A surface crowded with carboxylates, broken by a few basic and hydrophobic side chains, is awkward to bind: each polar group that an antibody covers gives up water and needs a partner in return. This is the problem posed by the YlxP-like protein from Bacillaceae, where the site spans a helix and the neighboring strands.

Target sequence: MLLYVEVDCKIYDAHSLKEKRHILKRLLHQLKRLNISVSELDHQDLWQRTLLGLVTVANSHVPCERVIDQAIQLLDRDPRVECLNIDREWYE

Starting antibody Fv: VH: QVQLVQSGAEVKKPGSSVKVSCKASGGRYNSYAISWVRQAPGQGLEYLGEVSMYYGTTNYNKKFKGRVTITADKSTSTAYMELSSLRSEDTAVYYCARSISYYGYSTSPFLYWGQGTMVTVSS VL: DVVMTQSPLSLPVTLGQPASISCRSSQSLLDSDGVLYLNWFQQRPGQSPRRLIYKGLNLASGVPDRFSGSGSGTDFTLKISRVEAEDVGVYYCMQILQALVTFGQGTKLEIK

Folding the sequences together gives this model.
Amino acid sequence: MLLYVEVDCKIYDAHSLKEKRHILKRLLHQLKRLNISVSELDHQDLWQRTLLGLVTVANSHVPCERVIDQAIQLLDRDPRVECLNIDREWYE
Amino acid sequence: QVQLVQSGAEVKKPGSSVKVSCKASGGRYNSYAISWVRQAPGQGLEYLGEVSMYYGTTNYNKKFKGRVTITADKSTSTAYMELSSLRSEDTAVYYCARSISYYGYSTSPFLYWGQGTMVTVSS
Amino acid sequence: DVVMTQSPLSLPVTLGQPASISCRSSQSLLDSDGVLYLNWFQQRPGQSPRRLIYKGLNLASGVPDRFSGSGSGTDFTLKISRVEAEDVGVYYCMQILQALVTFGQGTKLEIK
């Protein structure tokens, strides 16, 4: 089964697209160490916004939710990032 | 764009119960919590508890445990706060506010607030 | 439970002058990753509260840059560099590091 998640984030302290991309590159690098695939889906042209898509696959619900929970905690623990909206969708 | 709209003011007698609603609108997102905070006249803010709209899990301030029940209706994006055994000191404006919720955890606290619901308890 | 203590509780300020509001927590709000789990809220007369500062440092959208937050693990300050008439209201610090959310008592800012 597959868990797909969209996370809509605000990025504090980004005063240019260059600063945002630096912060985002570090975040994506950290997220990719988890058992997930992650990409910026939208807001590429906004300094202080990003929409991240995350996906994971496992043989049951609990491993999927645990990995996504770790990803969201990683975002929440970054002082420059705030999760504004989260949407989850299961694919069997 | 996120909006929290609460039910209207209520006047209640001591010993009765009140149920206040909070409807969330303005997006398709499903992983959030609705928190309840009250403010007695001329007083500060007091947290009552919250409910995860996605998981249905609750967290209560111990001070109100046993008198407060917080519930969620996912189909209408509406949370409810019910306070029982009302006393005059429960007279307050009751606010709902939104946080982000993920498995067993809430973050991004109180970014959006409802307009408040005045509950008056008098004989 | 984490107790949040604000001072002063009443703060009369002359227009254009700086203001400073202190908040102390009974336990450290600094996470091991360096995140400060302190927020500041403003409540103007007759309105719902609004968030000013997230994670001790970050100005919320629409908040003027004359507001700033600072602090350590237990001692925090909200500063207004130049008070304007629209700044009248009650200011609350709030912790969310523990499962139970707690607020400070509030600081009423008035123009004298």

All structures here are predictions, and every outcome is calculated from them rather than measured. Numbering runs sequentially along each chain, not by an antibody scheme. Each mutant is compared with the baseline, the best design so far.

Swapping Y to F at position 29 of VH ranks far better and sets a new baseline. Both rings lie against target N85 and I86, and phenylalanine also reaches D8. Shedding the hydroxyl may let this CDR-H1 ring settle differently, but the contacts hardly explain so large a gain, especially as VH S108 loses its hydrogen bond to the target C83 backbone.

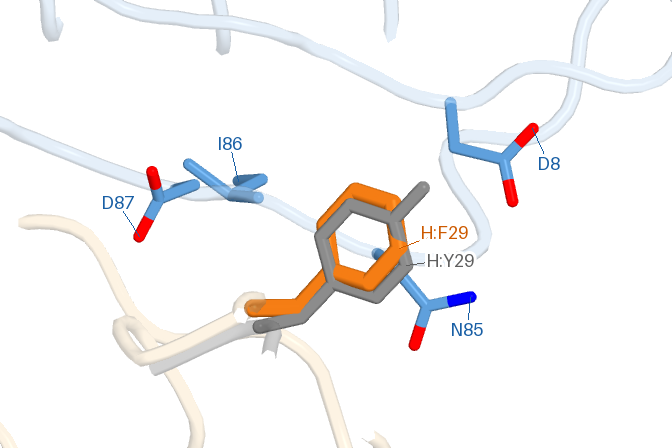
VH Y to F at position 29, with the old side chain gray, the new one orange, and target D8, N85, I86 and D87 blue. In every panel, a dashed line is a polar contact in that particular model; only those that persist from model to model count as bonds in the text.

With A to D at position 60 of VL, the ranking is essentially unchanged, and the baseline stays. Alanine has no steady partner, whereas aspartate hydrogen-bonds to target Y12 but sits near the like charge of E82. The benefit and the cost may cancel.

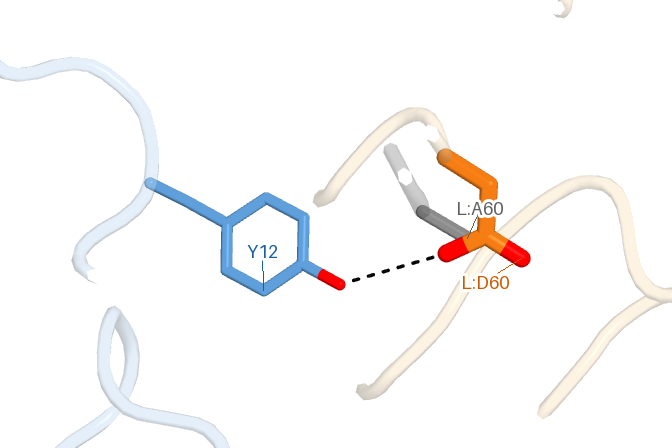
VL A to D at position 60, beside target Y12.

Two VH swaps, S to G at position 31 and Y to H at position 54, give a far poorer predicted binder. In the baseline, the serine pairs backbone to backbone with target I86 and hydrogen-bonds to R88, while the tyrosine rests on R88 and bonds to W90. The mutant cannot be placed reliably, so weakened support around target R88 is only a plausible cause.

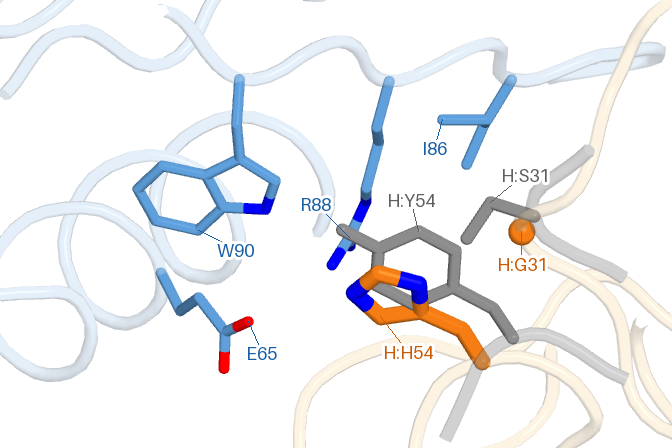
VH S to G at position 31 and Y to H at position 54, with target E65, I86, R88 and W90.

Combining S to V at position 31 and Y to E at position 103 of VH with S to L at position 61 of VL ranks far worse. No dependable pose emerges. Branched valine may crowd the pairing with target I86, and glutamate puts negative charge where a ring lay against target D69. VL S61 only grazes target K10, but none of the swaps is tested alone.

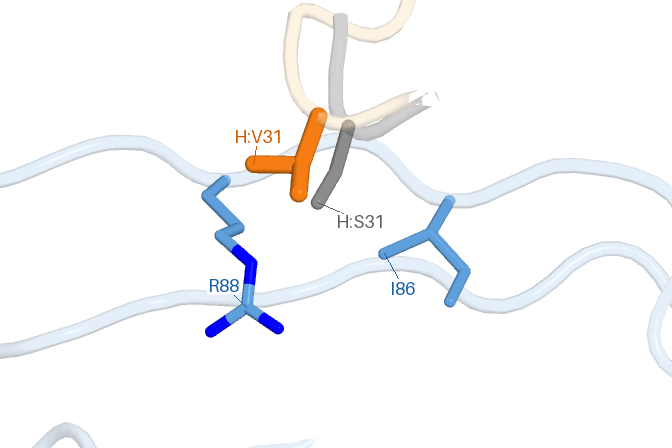
VH S to V at position 31, laid onto the baseline pose beside target I86 and R88.

Changing Y to R at position 55 of VH is strongly disfavored by the calculation. The tyrosine hydrogen-bonds to both target D69 and R88, a job suited to a hydroxyl that can donate and accept. Arginine only donates and may repel R88, although the mutant's placement is too uncertain to confirm this.

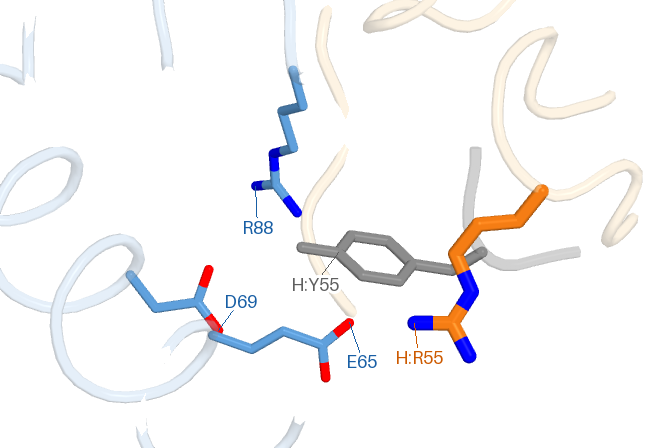
VH Y to R at position 55, with target E65, D69 and R88.

After R to E at position 98 of VH, the modelled interaction gets much weaker. Arginine at the base of CDR-H3 hydrogen-bonds to target N85, while glutamate finds no lasting contact. VH Y102 and T107 also lose their bonds to target D76, suggesting that the charge reversal disturbs the wider loop.

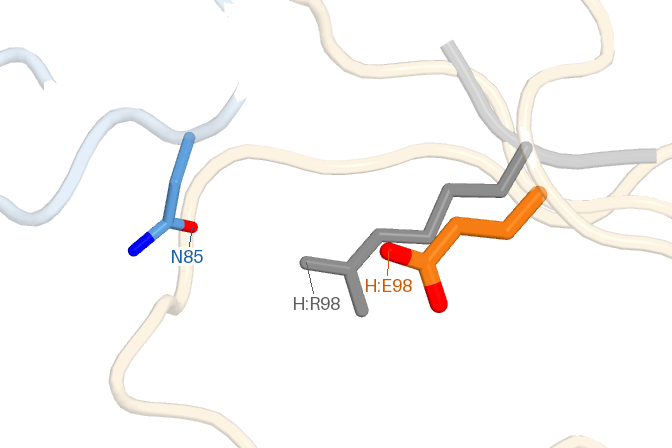
VH R to E at position 98, beside target N85.

A VH mutant with F to Y at position 29 and T to A at position 107 ranks better and becomes the baseline. The restored tyrosine gives up target D8, and alanine only brushes D76, to which threonine was hydrogen-bonded. Meanwhile, VH Y54 gains a bond to target E65, and VH S108 regains the target C83 backbone. This design differs from the start only by VH A107, so alanine helps in that setting, perhaps by letting the loop resettle.

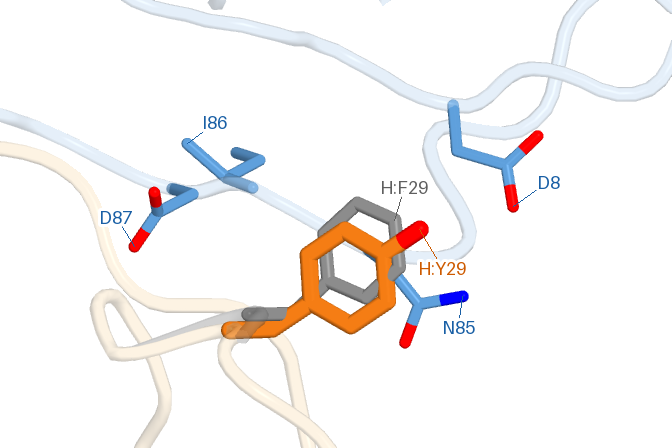
VH F to Y at position 29, with target D8, N85, I86 and D87.

Pairing S to G at position 108 of VH with Y to F at position 54 of VL ranks much lower. Glycine loses the serine's hydrogen bonds to target E82 and the C83 backbone, while the VL framework ring still lies against target Y12 and E82. The missing serine is the more visible loss, though either swap could contribute.

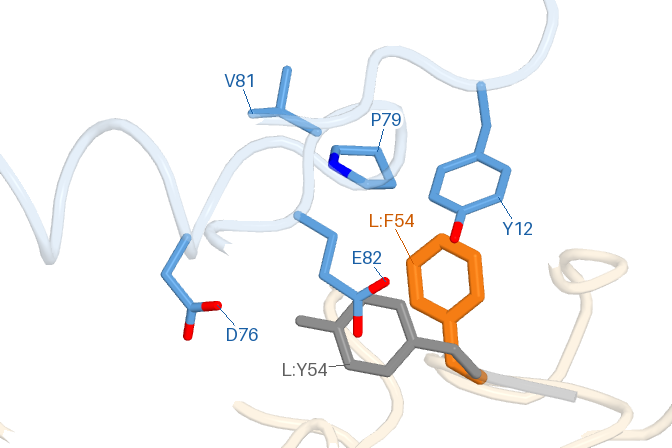
VL Y to F at position 54, with target Y12, D76, P79, V81 and E82.

Together, N to E at position 30 and Y to H at position 102 of VH make a much poorer predicted binder. Asparagine bonds to target D87 and the backbones of I86 and R88; glutamate, possibly repelled by D87, merely skims R88. Histidine keeps target D69 and I72 and bonds to R88, but lets go of Q73 and D76. VH R28 and Y29 also lose contacts, suggesting that CDR-H1 peels away from the strands.

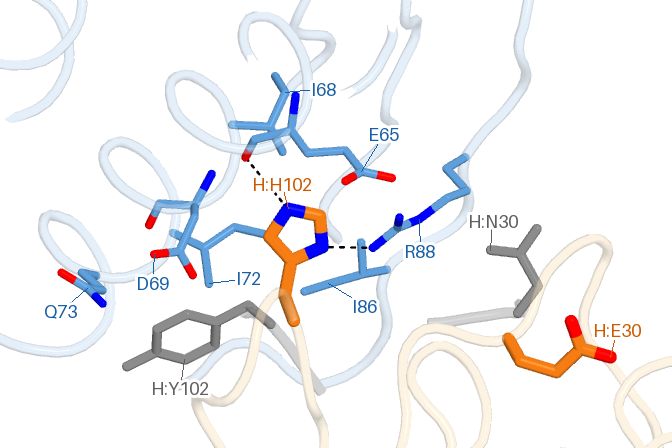
VH N to E at position 30 and Y to H at position 102, with target residues including D69, I72, I86 and R88.

The swap of Y to F at position 55 of VH ranks worse. Phenylalanine leans on target E65 and R88 but cannot make the hydrogen bonds to D69 and R88. Since only the hydroxyl is removed, those bonds appear to be worth more than the packing that replaces them.

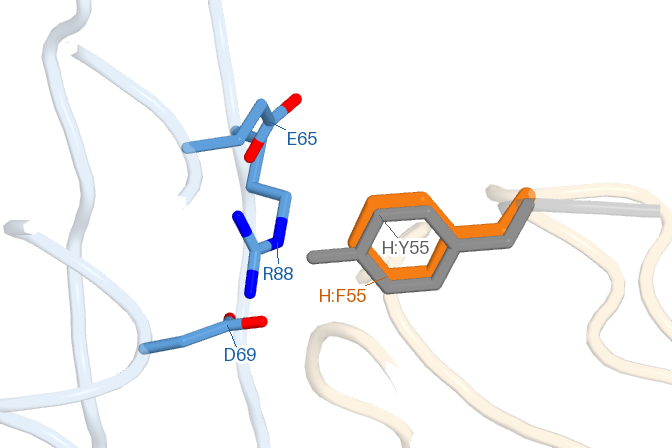
VH Y to F at position 55, with target E65, D69 and R88.

When Y to I at position 54 of VH joins N to I at position 58 of VL, the modelled interaction weakens sharply. The VH isoleucine still touches target R88 but loses the bonds to E65 and W90. The VL isoleucine contacts target Y12 and P79 without asparagine's bond to the P79 backbone. Hydrophobic contact seems a poor substitute at one or both sites.

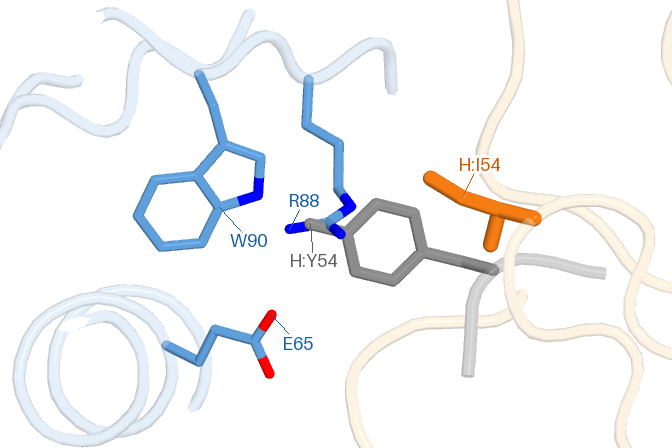
VH Y to I at position 54, with target E65, R88 and W90.

A mutant carrying Y to G at position 103 and A to T at position 107 of VH, plus I to N at position 96 of VL, is favored by the calculation and becomes the baseline. Glycine drops the ring's contact with target D69 but keeps the backbone hydrogen bond to it. Threonine again bonds to target D76, and VH I100 shifts from target C83 onto L84 and N85. Neither residue at VL position 96 touches the target steadily. A more flexible CDR-H3 may fit better, but the credit cannot be assigned to one swap.

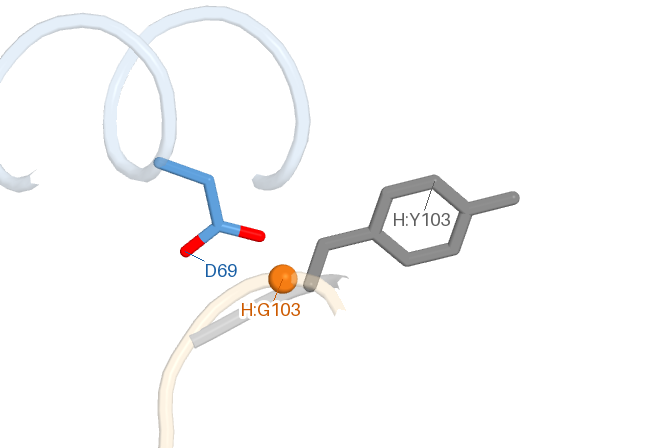
VH Y to G at position 103, beside target D69.

Introducing I to N at position 100 of VH and K to T at position 55 of VL ranks far lower. The baseline isoleucine covers target L84, N85 and I86, while the lysine bonds to the backbones of target D76, D78 and V81. Asparagine is probably too polar for the first role and threonine too short for the second, though there is no trustworthy pose to inspect.

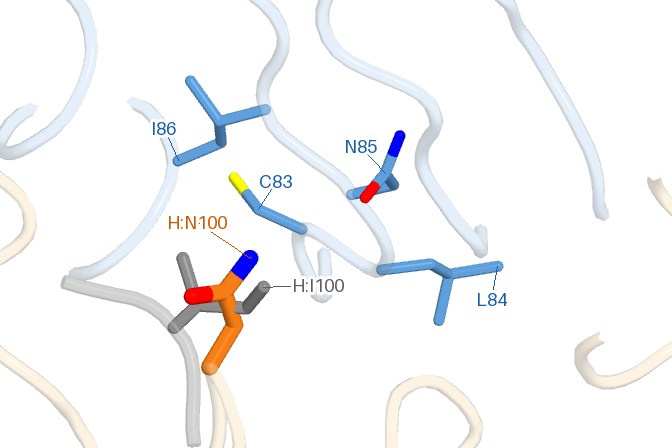
VH I to N at position 100, with target C83, L84, N85 and I86.

Applied to the current baseline, Y to R at position 55 of VH again ranks far worse. The tyrosine it replaces still bridges target D69 and R88, and the mutant again lacks a reliable placement. The intervening swaps apparently make arginine no easier to accommodate.

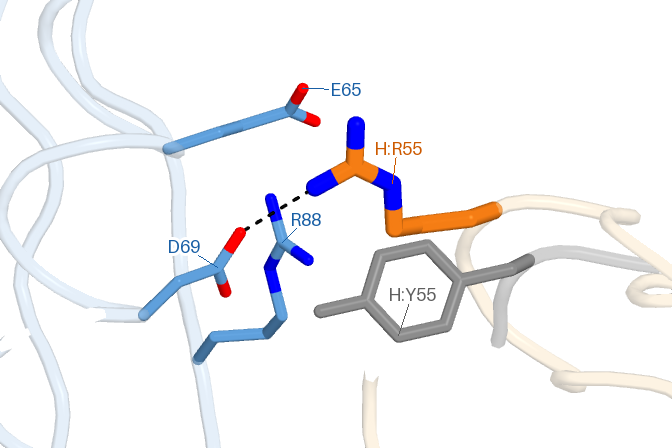
VH Y to R at position 55, near target E65, D69 and R88.

Combining Y to F at position 29 and Y to R at position 102 of VH with Y to F at position 54 of VL is strongly disfavored by the calculation. VH F29 adds contact with target D8, and the VL ring keeps its partners. Arginine forms a salt bridge with target D76 but abandons D69 and Q73, and VH G103 and Y105 lose their bonds to those same residues. One charge pair may not repay the lost coverage of the helix, although the other swaps cannot be cleared.

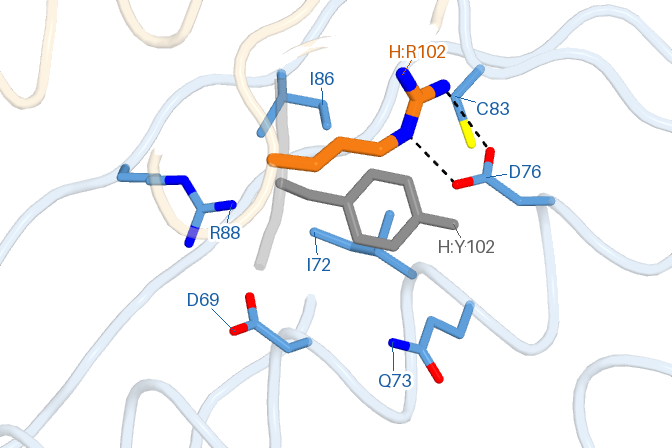
VH Y to R at position 102, with target residues including D69, I72, Q73 and D76.

The best design overall ranks far better than the start, yet differs from it only by Y to G at position 103 of VH and I to N at position 96 of VL.

Its sequence: VH: QVQLVQSGAEVKKPGSSVKVSCKASGGRYNSYAISWVRQAPGQGLEYLGEVSMYYGTTNYNKKFKGRVTITADKSTSTAYMELSSLRSEDTAVYYCARSISYGGYSTSPFLYWGQGTMVTVSS VL: DVVMTQSPLSLPVTLGQPASISCRSSQSLLDSDGVLYLNWFQQRPGQSPRRLIYKGLNLASGVPDRFSGSGSGTDFTLKISRVEAEDVGVYYCMQNLQALVTFGQGTKLEIK

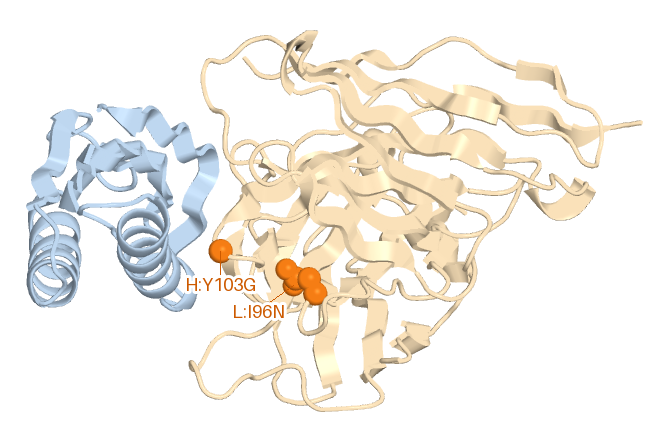
The final complex, with the target pale blue, the binder pale orange and the side chains that differ from the start as orange spheres.

Against this target, the predictions favor a binder that pairs with the strand backbone and covers the helix beside it. Along the strands, that means small polar residues at VH 30 and 31, arginine at VH 98, a hydrophobic side chain at VH 100 and serine at VH 108. Tyrosines at VH 54 and 55 surround target R88, another at VH 102 spans the helix, and VL K55 and N58 hold backbone groups at and beyond the helix end. The evidence is most direct for VH 55 and 98, since the others change only in combination.

VH 103 needs no ring when accompanied by VL N96, and the preferences at VH 29 and 107 may depend on the surrounding sequence. The calculation argues against placing acids near the target's carboxylates, putting arginine in place of the bridging tyrosine, and trading well-placed hydrogen bonds for hydrophobic contact alone.